Interviewer: The target is the plasmid replication, integration and excision activator from Actinomycetes: MAIKGAIPVRFEDVFPHGAYAVNVTPVLDFERSKGGAQVQARDRVTNDPVWAVEVYDADSEVRHQDRSVKVKIAAAQQPVLPDAMPGLPFRPIEFERMTVRPYVTDKGRLAYSYSARGVKTPGGKPAPAAASAKGQG

The starting design is a 64-residue minibinder: SDERLLEEFDAELREVLEASGGSGAAQRHERAFSRALQRMLAEGPYEEIREAIAYIRELLDEVR

Predicted starting complex, target first:
């Protein structure tokens, strides 16, 4: 088990109307970043650096404040986002091998963390699946 | 038994999802989480199911 409480989910169950990529940022290690140093978090299993891909839910029935979702990806290099649509800043995106992990915040409220093992262009072949990258797990 | 463990897991999941309330994102989590657990119960290794149930019980103890 890579991360306690992380449960595999399908992309289409998380985003049945699809998603658009907005940005990619490194996830900081809060404990090691104290004192001003910016230390990127690393995956407990692979030791790869962790990135947050911010997406916007394409479902028009989801409230605006609820459409922004961050999906964490552990990868040796910053994930490359799909191309933007012609004339628009929107980048249609899908995620491979997604998980959801429920947790309790400091205020005692339930929250959810989404992660994935990779990204792909909708309808296209994922680069990791076309390569010999074989994850266990 | 495996069937009893699976039923207990489904009940714990439903309780966790109901505790999250009607936030605007709750439907995304409920849909994804519920379907994921159904697939895990049908296809997943027994040890992963037991670990998930144990984790969900800890969450339920922490929710206020």
């Amino acid at each position: 088990m890579a991360i306690k409480g992380a449960i595999p989910v399908r992309f289409e169950d998380v985003f049945p109307h699809g998603a658009y990529a907005v940005n990619v940022t490194p996830v900081l290690d809060f404990e090691r970043s104290k004192g001003g140093a910016q230390v990127q978090a690393r995956d407990r299993v692979t030791n790869d650096p962790v990135w947050a891909v911010e997406v916007y839910d394409a479902d028009s029935e989801v409230r605006h404040q609820d459409r922004s979702v961050k999906v964490k990806i552990a990868a040796a290099q910053q994930p490359v986002l799909p191309d933007a649509m012609p004339g628009l800043p929107f980048r249609p995106i899908e995620f491979e091998r997604m998980t959801v992990r429920p947790y309790v915040t400091d205020k005692g409220r339930l929250a959810y963390s989404y992660s994935a093992r990779g990204v792909k262009t909708p309808g296209g072949k994922p680069a990791p699946a076309a390569a010999s990258a074989k994850g266990q797990g | 038994s495996d069937e009893r463990l699976l039923e207990e897991f489904d009940a714990e999941l439903r309780e966790v999802l109901e505790a999250s309330g009607g936030s605007g994102a709750a439907q995304r989590h409920e849909r994804a989480f519920s379907r994921a657990l159904q697939r895990m119960l049908a296809e997943g290794p027994y040890e992963e199911i037991r670990e998930a149930i144990a984790y969900i019980r800890e969450l339920l103890d922490e929710v206020r």

Where do they meet?

Designer: Mainly along binder helices 2 and 3. They cover a largely nonpolar target surface that includes I7, V9, V100, P102, V104, L110 and Y112, with acidic D13, D57 and D66 nearby. All structures and binding effects here are computed, with none measured experimentally.

Interviewer: What does H29->F do in helix 2?

Designer: It is predicted to improve binding greatly, and this mutant becomes the parent sequence. Histidine lies against target Y112 and Y114, hydrogen bonding to the latter. Phenylalanine gives up Y114, keeps Y112 and reaches V100 and P102. A nonpolar ring probably suits this patch well enough to outweigh the lost bond.

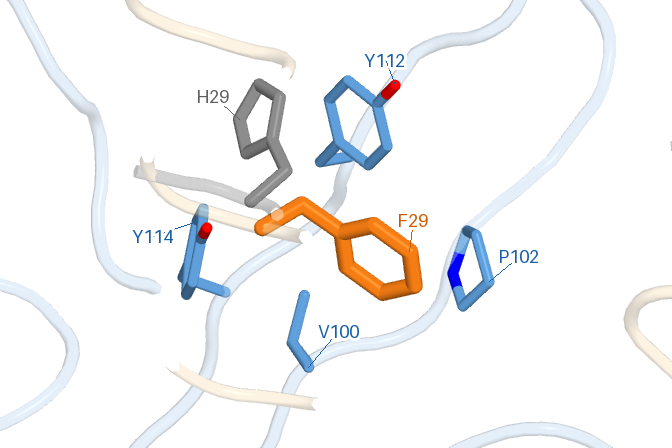
H29->F, with the old side chain in gray, the new in orange, and target V100, P102, Y112 and Y114 in blue. The close-ups each come from a single predicted structure, whose polar contacts are dashed; a bond that most other predictions lack is treated as absent in the text.

Interviewer: And S20->Q, in helix 1?

Designer: It scores about level with the parent sequence and is not kept. Serine has no consistent partner, whereas glutamine makes backbone-mediated hydrogen bonds with target R109 and L110. These may merely replace bonds to water.

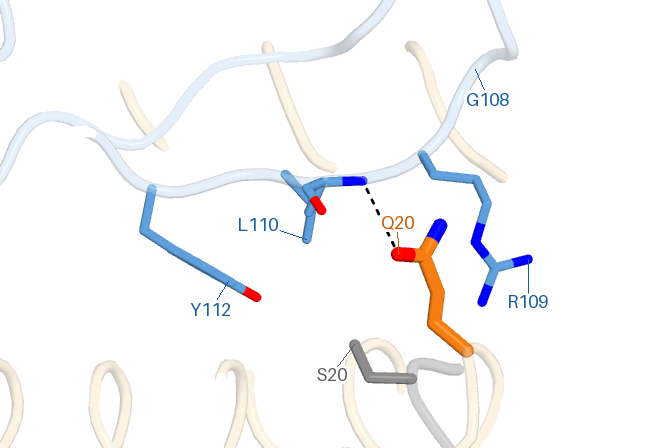
S20->Q beside target G108, R109, L110 and Y112.

Interviewer: How about A52->S in helix 3?

Designer: The mutation is predicted to be tolerated, without benefit, so alanine stays. Both small side chains rest against target I7, and the hydroxyl finds no hydrogen bond across the interface.

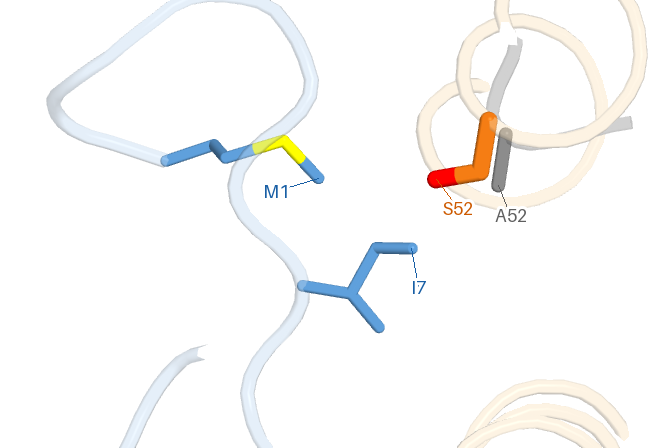
A52->S with target M1 and I7.

Interviewer: What happens with L60->Y, further along that helix?

Designer: It is predicted to impair binding and is dropped. Leucine only grazes target L110, and tyrosine makes no lasting contact. So small a difference leaves the decline largely unexplained.

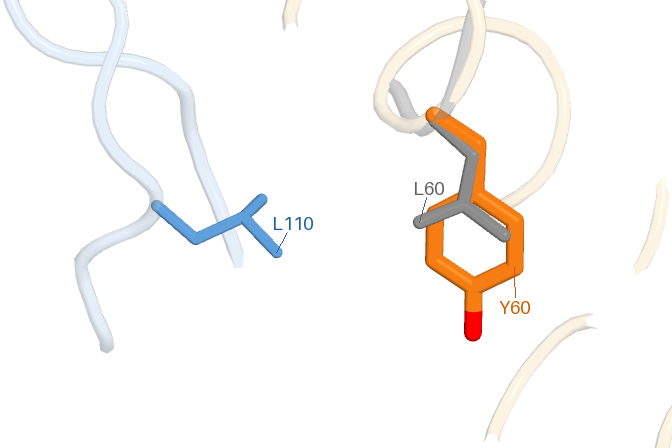
L60->Y near target L110.

Interviewer: What about F33->W/V63->N, in helices 2 and 3?

Designer: That mutant scores below the parent sequence. Tryptophan touches target I7, as phenylalanine does. Asparagine keeps valine's contact with target V104 but loses L110, which also parts from binder L59. A polar amide may suit that surface poorly, though either mutation could be responsible.

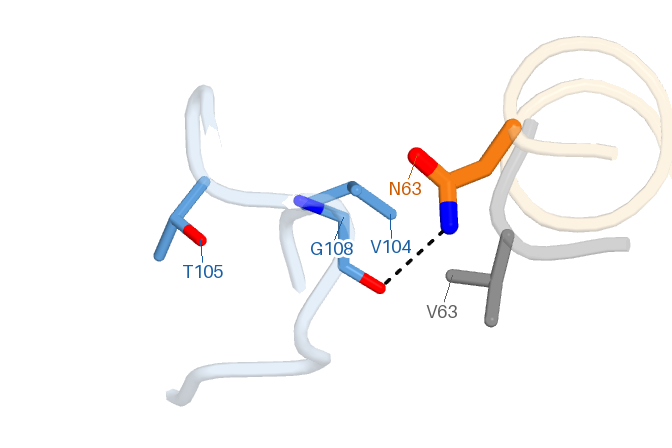
V63->N, with the old binder overlaid on the new pose, near target V104, T105 and G108.

Interviewer: And F29->L/E62->W?

Designer: The pair is predicted to be very damaging. Leucine retains target V100 and Y112 but misses P102, and binder R28 loses target Y114. In helix 3, tryptophan meets target V104 just as glutamate does. Poorer filling of the patch around position 29 is a plausible cause, but the two effects cannot be separated.

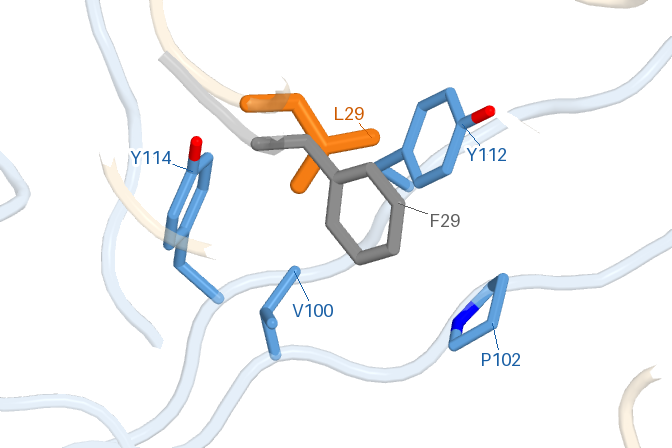
F29->L among target V100, P102, Y112 and Y114.

Interviewer: How does F29->Q/F33->V fare?

Designer: It scores far below the parent sequence, which keeps both phenylalanines. Glutamine sits by target Y112 and Y114, leaving V100 and P102, while valine touches Y112 instead of I7. Together, the mutations seem to strip away too much hydrophobic contact.

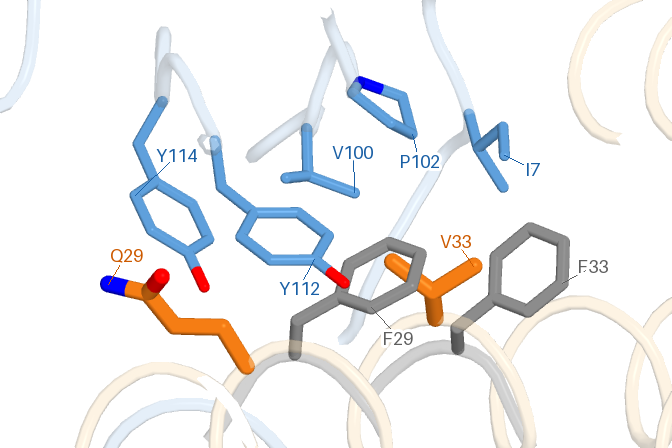
F29->Q/F33->V with target I7, V100, P102, Y112 and Y114.

Interviewer: What does A32->N do in helix 2?

Designer: It is predicted to impair binding severely. Alanine nestles against target V9, D13 and V14. Asparagine keeps those neighbors and even adds a hydrogen bond to Y114, so lost contacts are not the explanation. The space is probably too tight or too nonpolar for an amide.

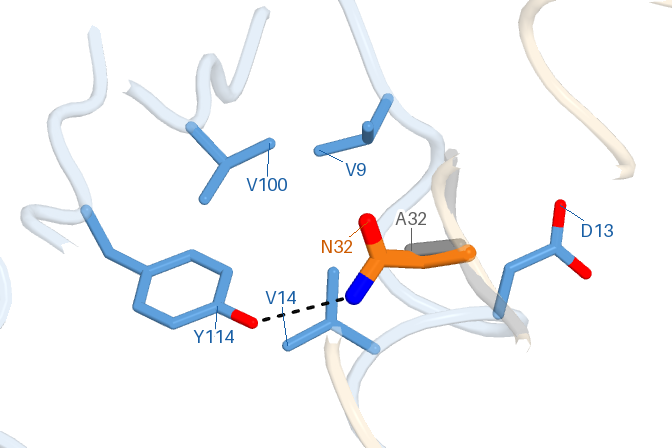
A32->N amid target V9, D13, V14, V100 and Y114.

Interviewer: And R28->P, a turn earlier?

Designer: That is predicted to be highly damaging. Arginine forms a salt bridge with target D57, hydrogen bonds to the D66 backbone and lies along V14 and Y114. Proline does none of this, and nearby binder G24 and A25 lose their contacts too. Lacking a backbone NH, proline may also disturb the helix.

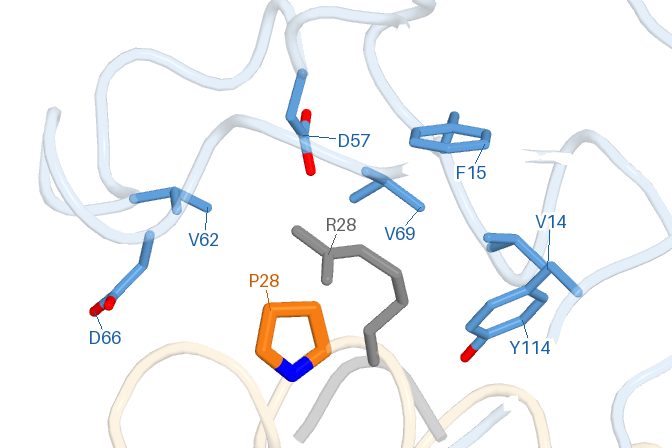
R28->P with target V14, F15, D57, V62, D66, V69 and Y114.

Interviewer: What about F33->I?

Designer: It is predicted to be advantageous and joins H29->F in the parent sequence. Phenylalanine touches only target I7, while isoleucine also meets V100. Binder I56 shifts from target P102 to I7, and binder V63 gains target R109. The compact, branched side chain may let the surfaces settle together better.

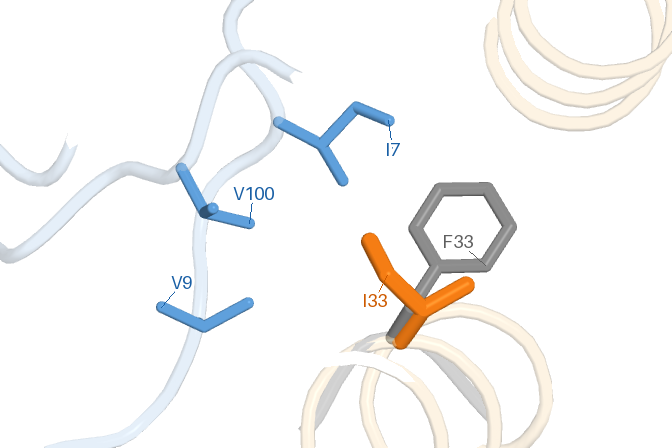
F33->I beside target I7, V9 and V100.

Interviewer: How does V63->T compare with that parent sequence?

Designer: It scores below it, so valine remains. Valine contacts target V104, R109 and L110, but threonine holds only L110. Since the two are nearly the same shape, the exchange of a methyl for a hydroxyl suggests that this position needs to be nonpolar.

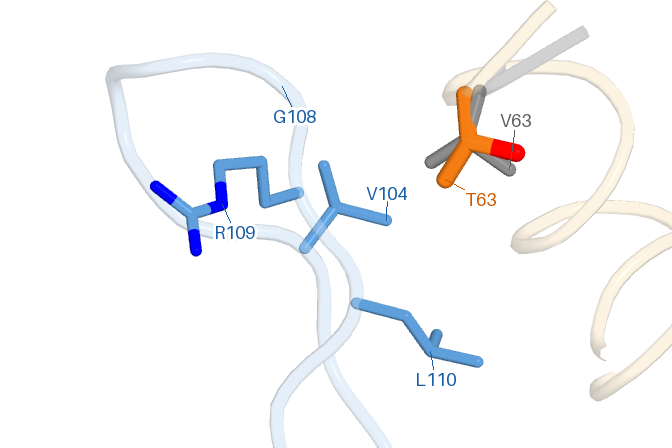
V63->T with target V104, G108, R109 and L110.

Interviewer: And A36->V, in helix 2?

Designer: The mutation is predicted to be damaging. Alanine just brushes target I7, P8 and V9. Valine rests more firmly on V9, but binder I33 loses target V100. The extra bulk may prop the helix away from the surface.

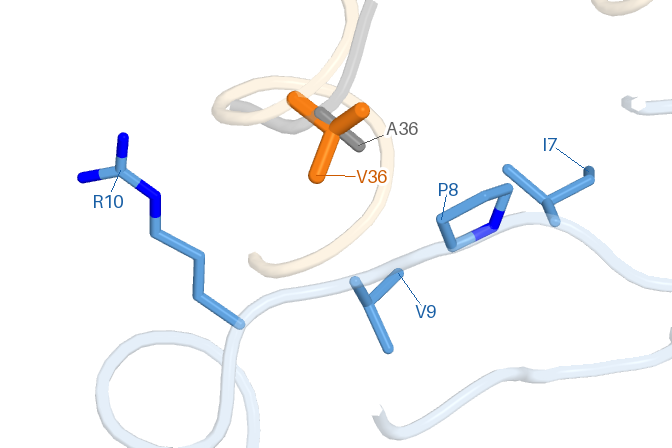
A36->V next to target I7, P8, V9 and R10.

Interviewer: What comes of L17->F in helix 1?

Designer: It is predicted to impair binding and is set aside. Leucine makes only glancing contact with target L110 and Y112, and phenylalanine has no stable target partner. The interface offers little explanation, though the ring might fit poorly between the binder's own helices.

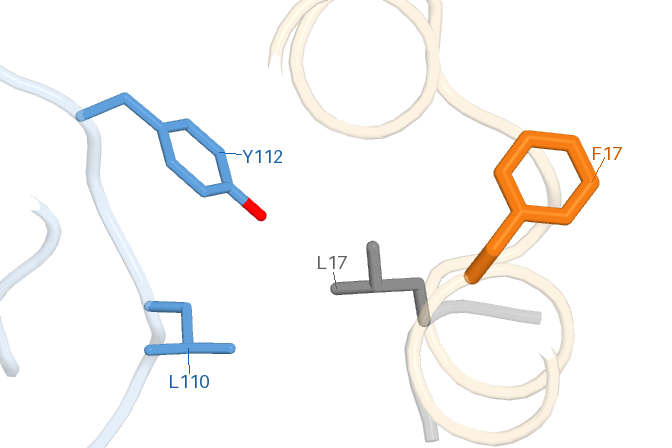
L17->F near target L110 and Y112.

Interviewer: What about I33->Y?

Designer: This mutant scores below the parent sequence, so isoleucine stays. Both residues reach target I7 and V100, but with tyrosine, binder A52 and I56 lose I7. Together with the phenylalanine comparison, that suggests an aromatic ring fits less comfortably here.

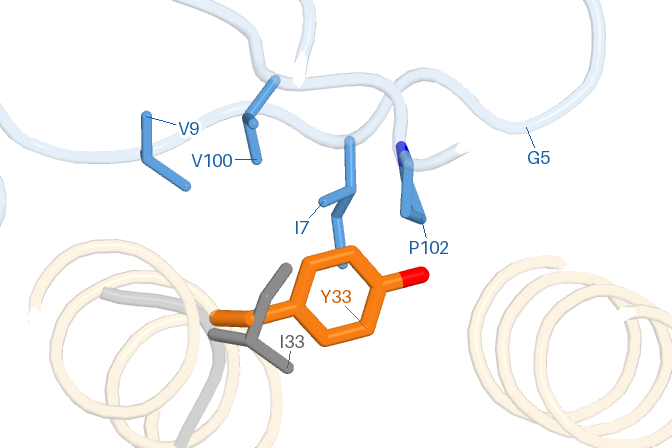
I33->Y among target G5, I7, V9, V100 and P102.

Interviewer: And S20->Q/P45->Y?

Designer: The pair is predicted to improve binding, and both mutations enter the parent sequence. Glutamine hydrogen bonds to the backbone of target L110, where serine has no regular contact. Position 45 lies in a binder loop, and neither proline nor tyrosine there engages the target. S20->Q alone is neutral in an earlier parent sequence, but P45->Y never appears alone, so the gain cannot be assigned to either.

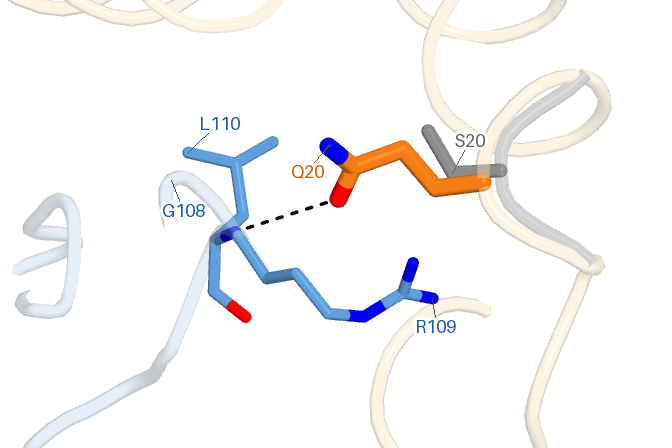
S20->Q beside target G108, R109 and L110.

Interviewer: What does Q38->E do in helix 2?

Designer: It is predicted to be tolerated, with no real change, and is not carried forward. Neither side chain maintains contact with the target, which probably explains why the added charge matters little.

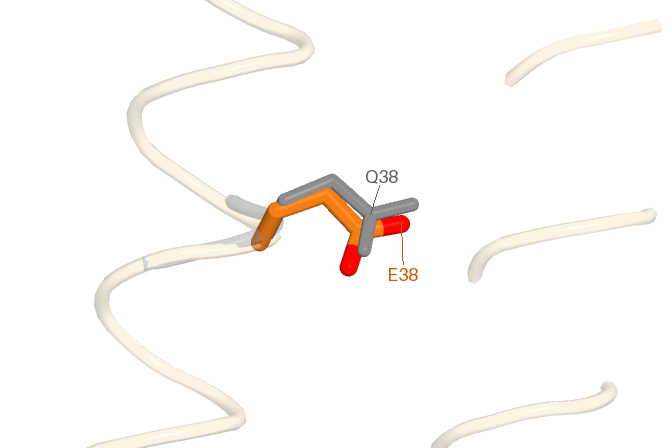
Q38->E, with no target residue close enough to be drawn.

Interviewer: Which design ranks highest overall?

Designer: The one carrying S20->Q/H29->F/F33->I/P45->Y. It scores far above the start, and its interface is predicted with confidence. Its sequence is: SDERLLEEFDAELREVLEAQGGSGAAQRFERAISRALQRMLAEGYYEEIREAIAYIRELLDEVR

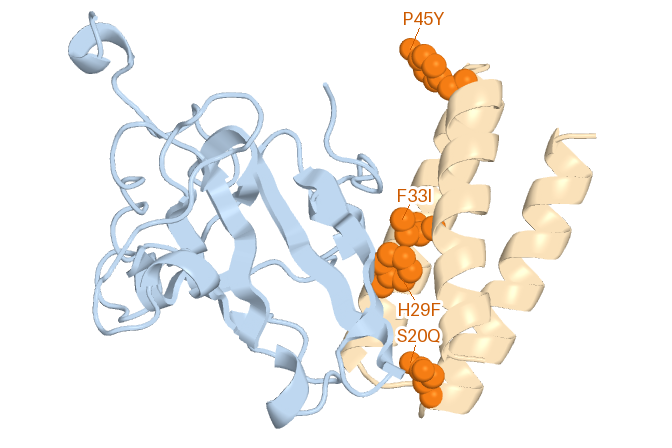
The final complex, with the target in pale blue, the binder in pale orange and side chains that differ from the start as orange spheres.

Interviewer: So what does this target want from a binder?

Designer: The predictions favor a closely fitted hydrophobic center on helix 2. That means phenylalanine at 29 against target V100, P102 and Y112, isoleucine at 33 against I7 and V100, and small alanines at 32 and 36 over V9.

Arginines serve the acidic edge. Binder R28 pairs with target D57, while R31, R35 and R39, which these mutants leave untested, engage D13. On helix 3, the modelled interface places Y55 and L59 along the target strand around P102, and a nonpolar valine is favored at 63 against V104 and L110. Binder Q20 and Y45 are favored as a pair.

The predictions argue against proline at 28, polar side chains at 29, 32 and 63, aromatic rings at 17, 33 and 60, and added bulk at 36. An extra hydrogen bond does not by itself raise predicted affinity, and matching the size and polarity of each side chain to its patch appears to matter more.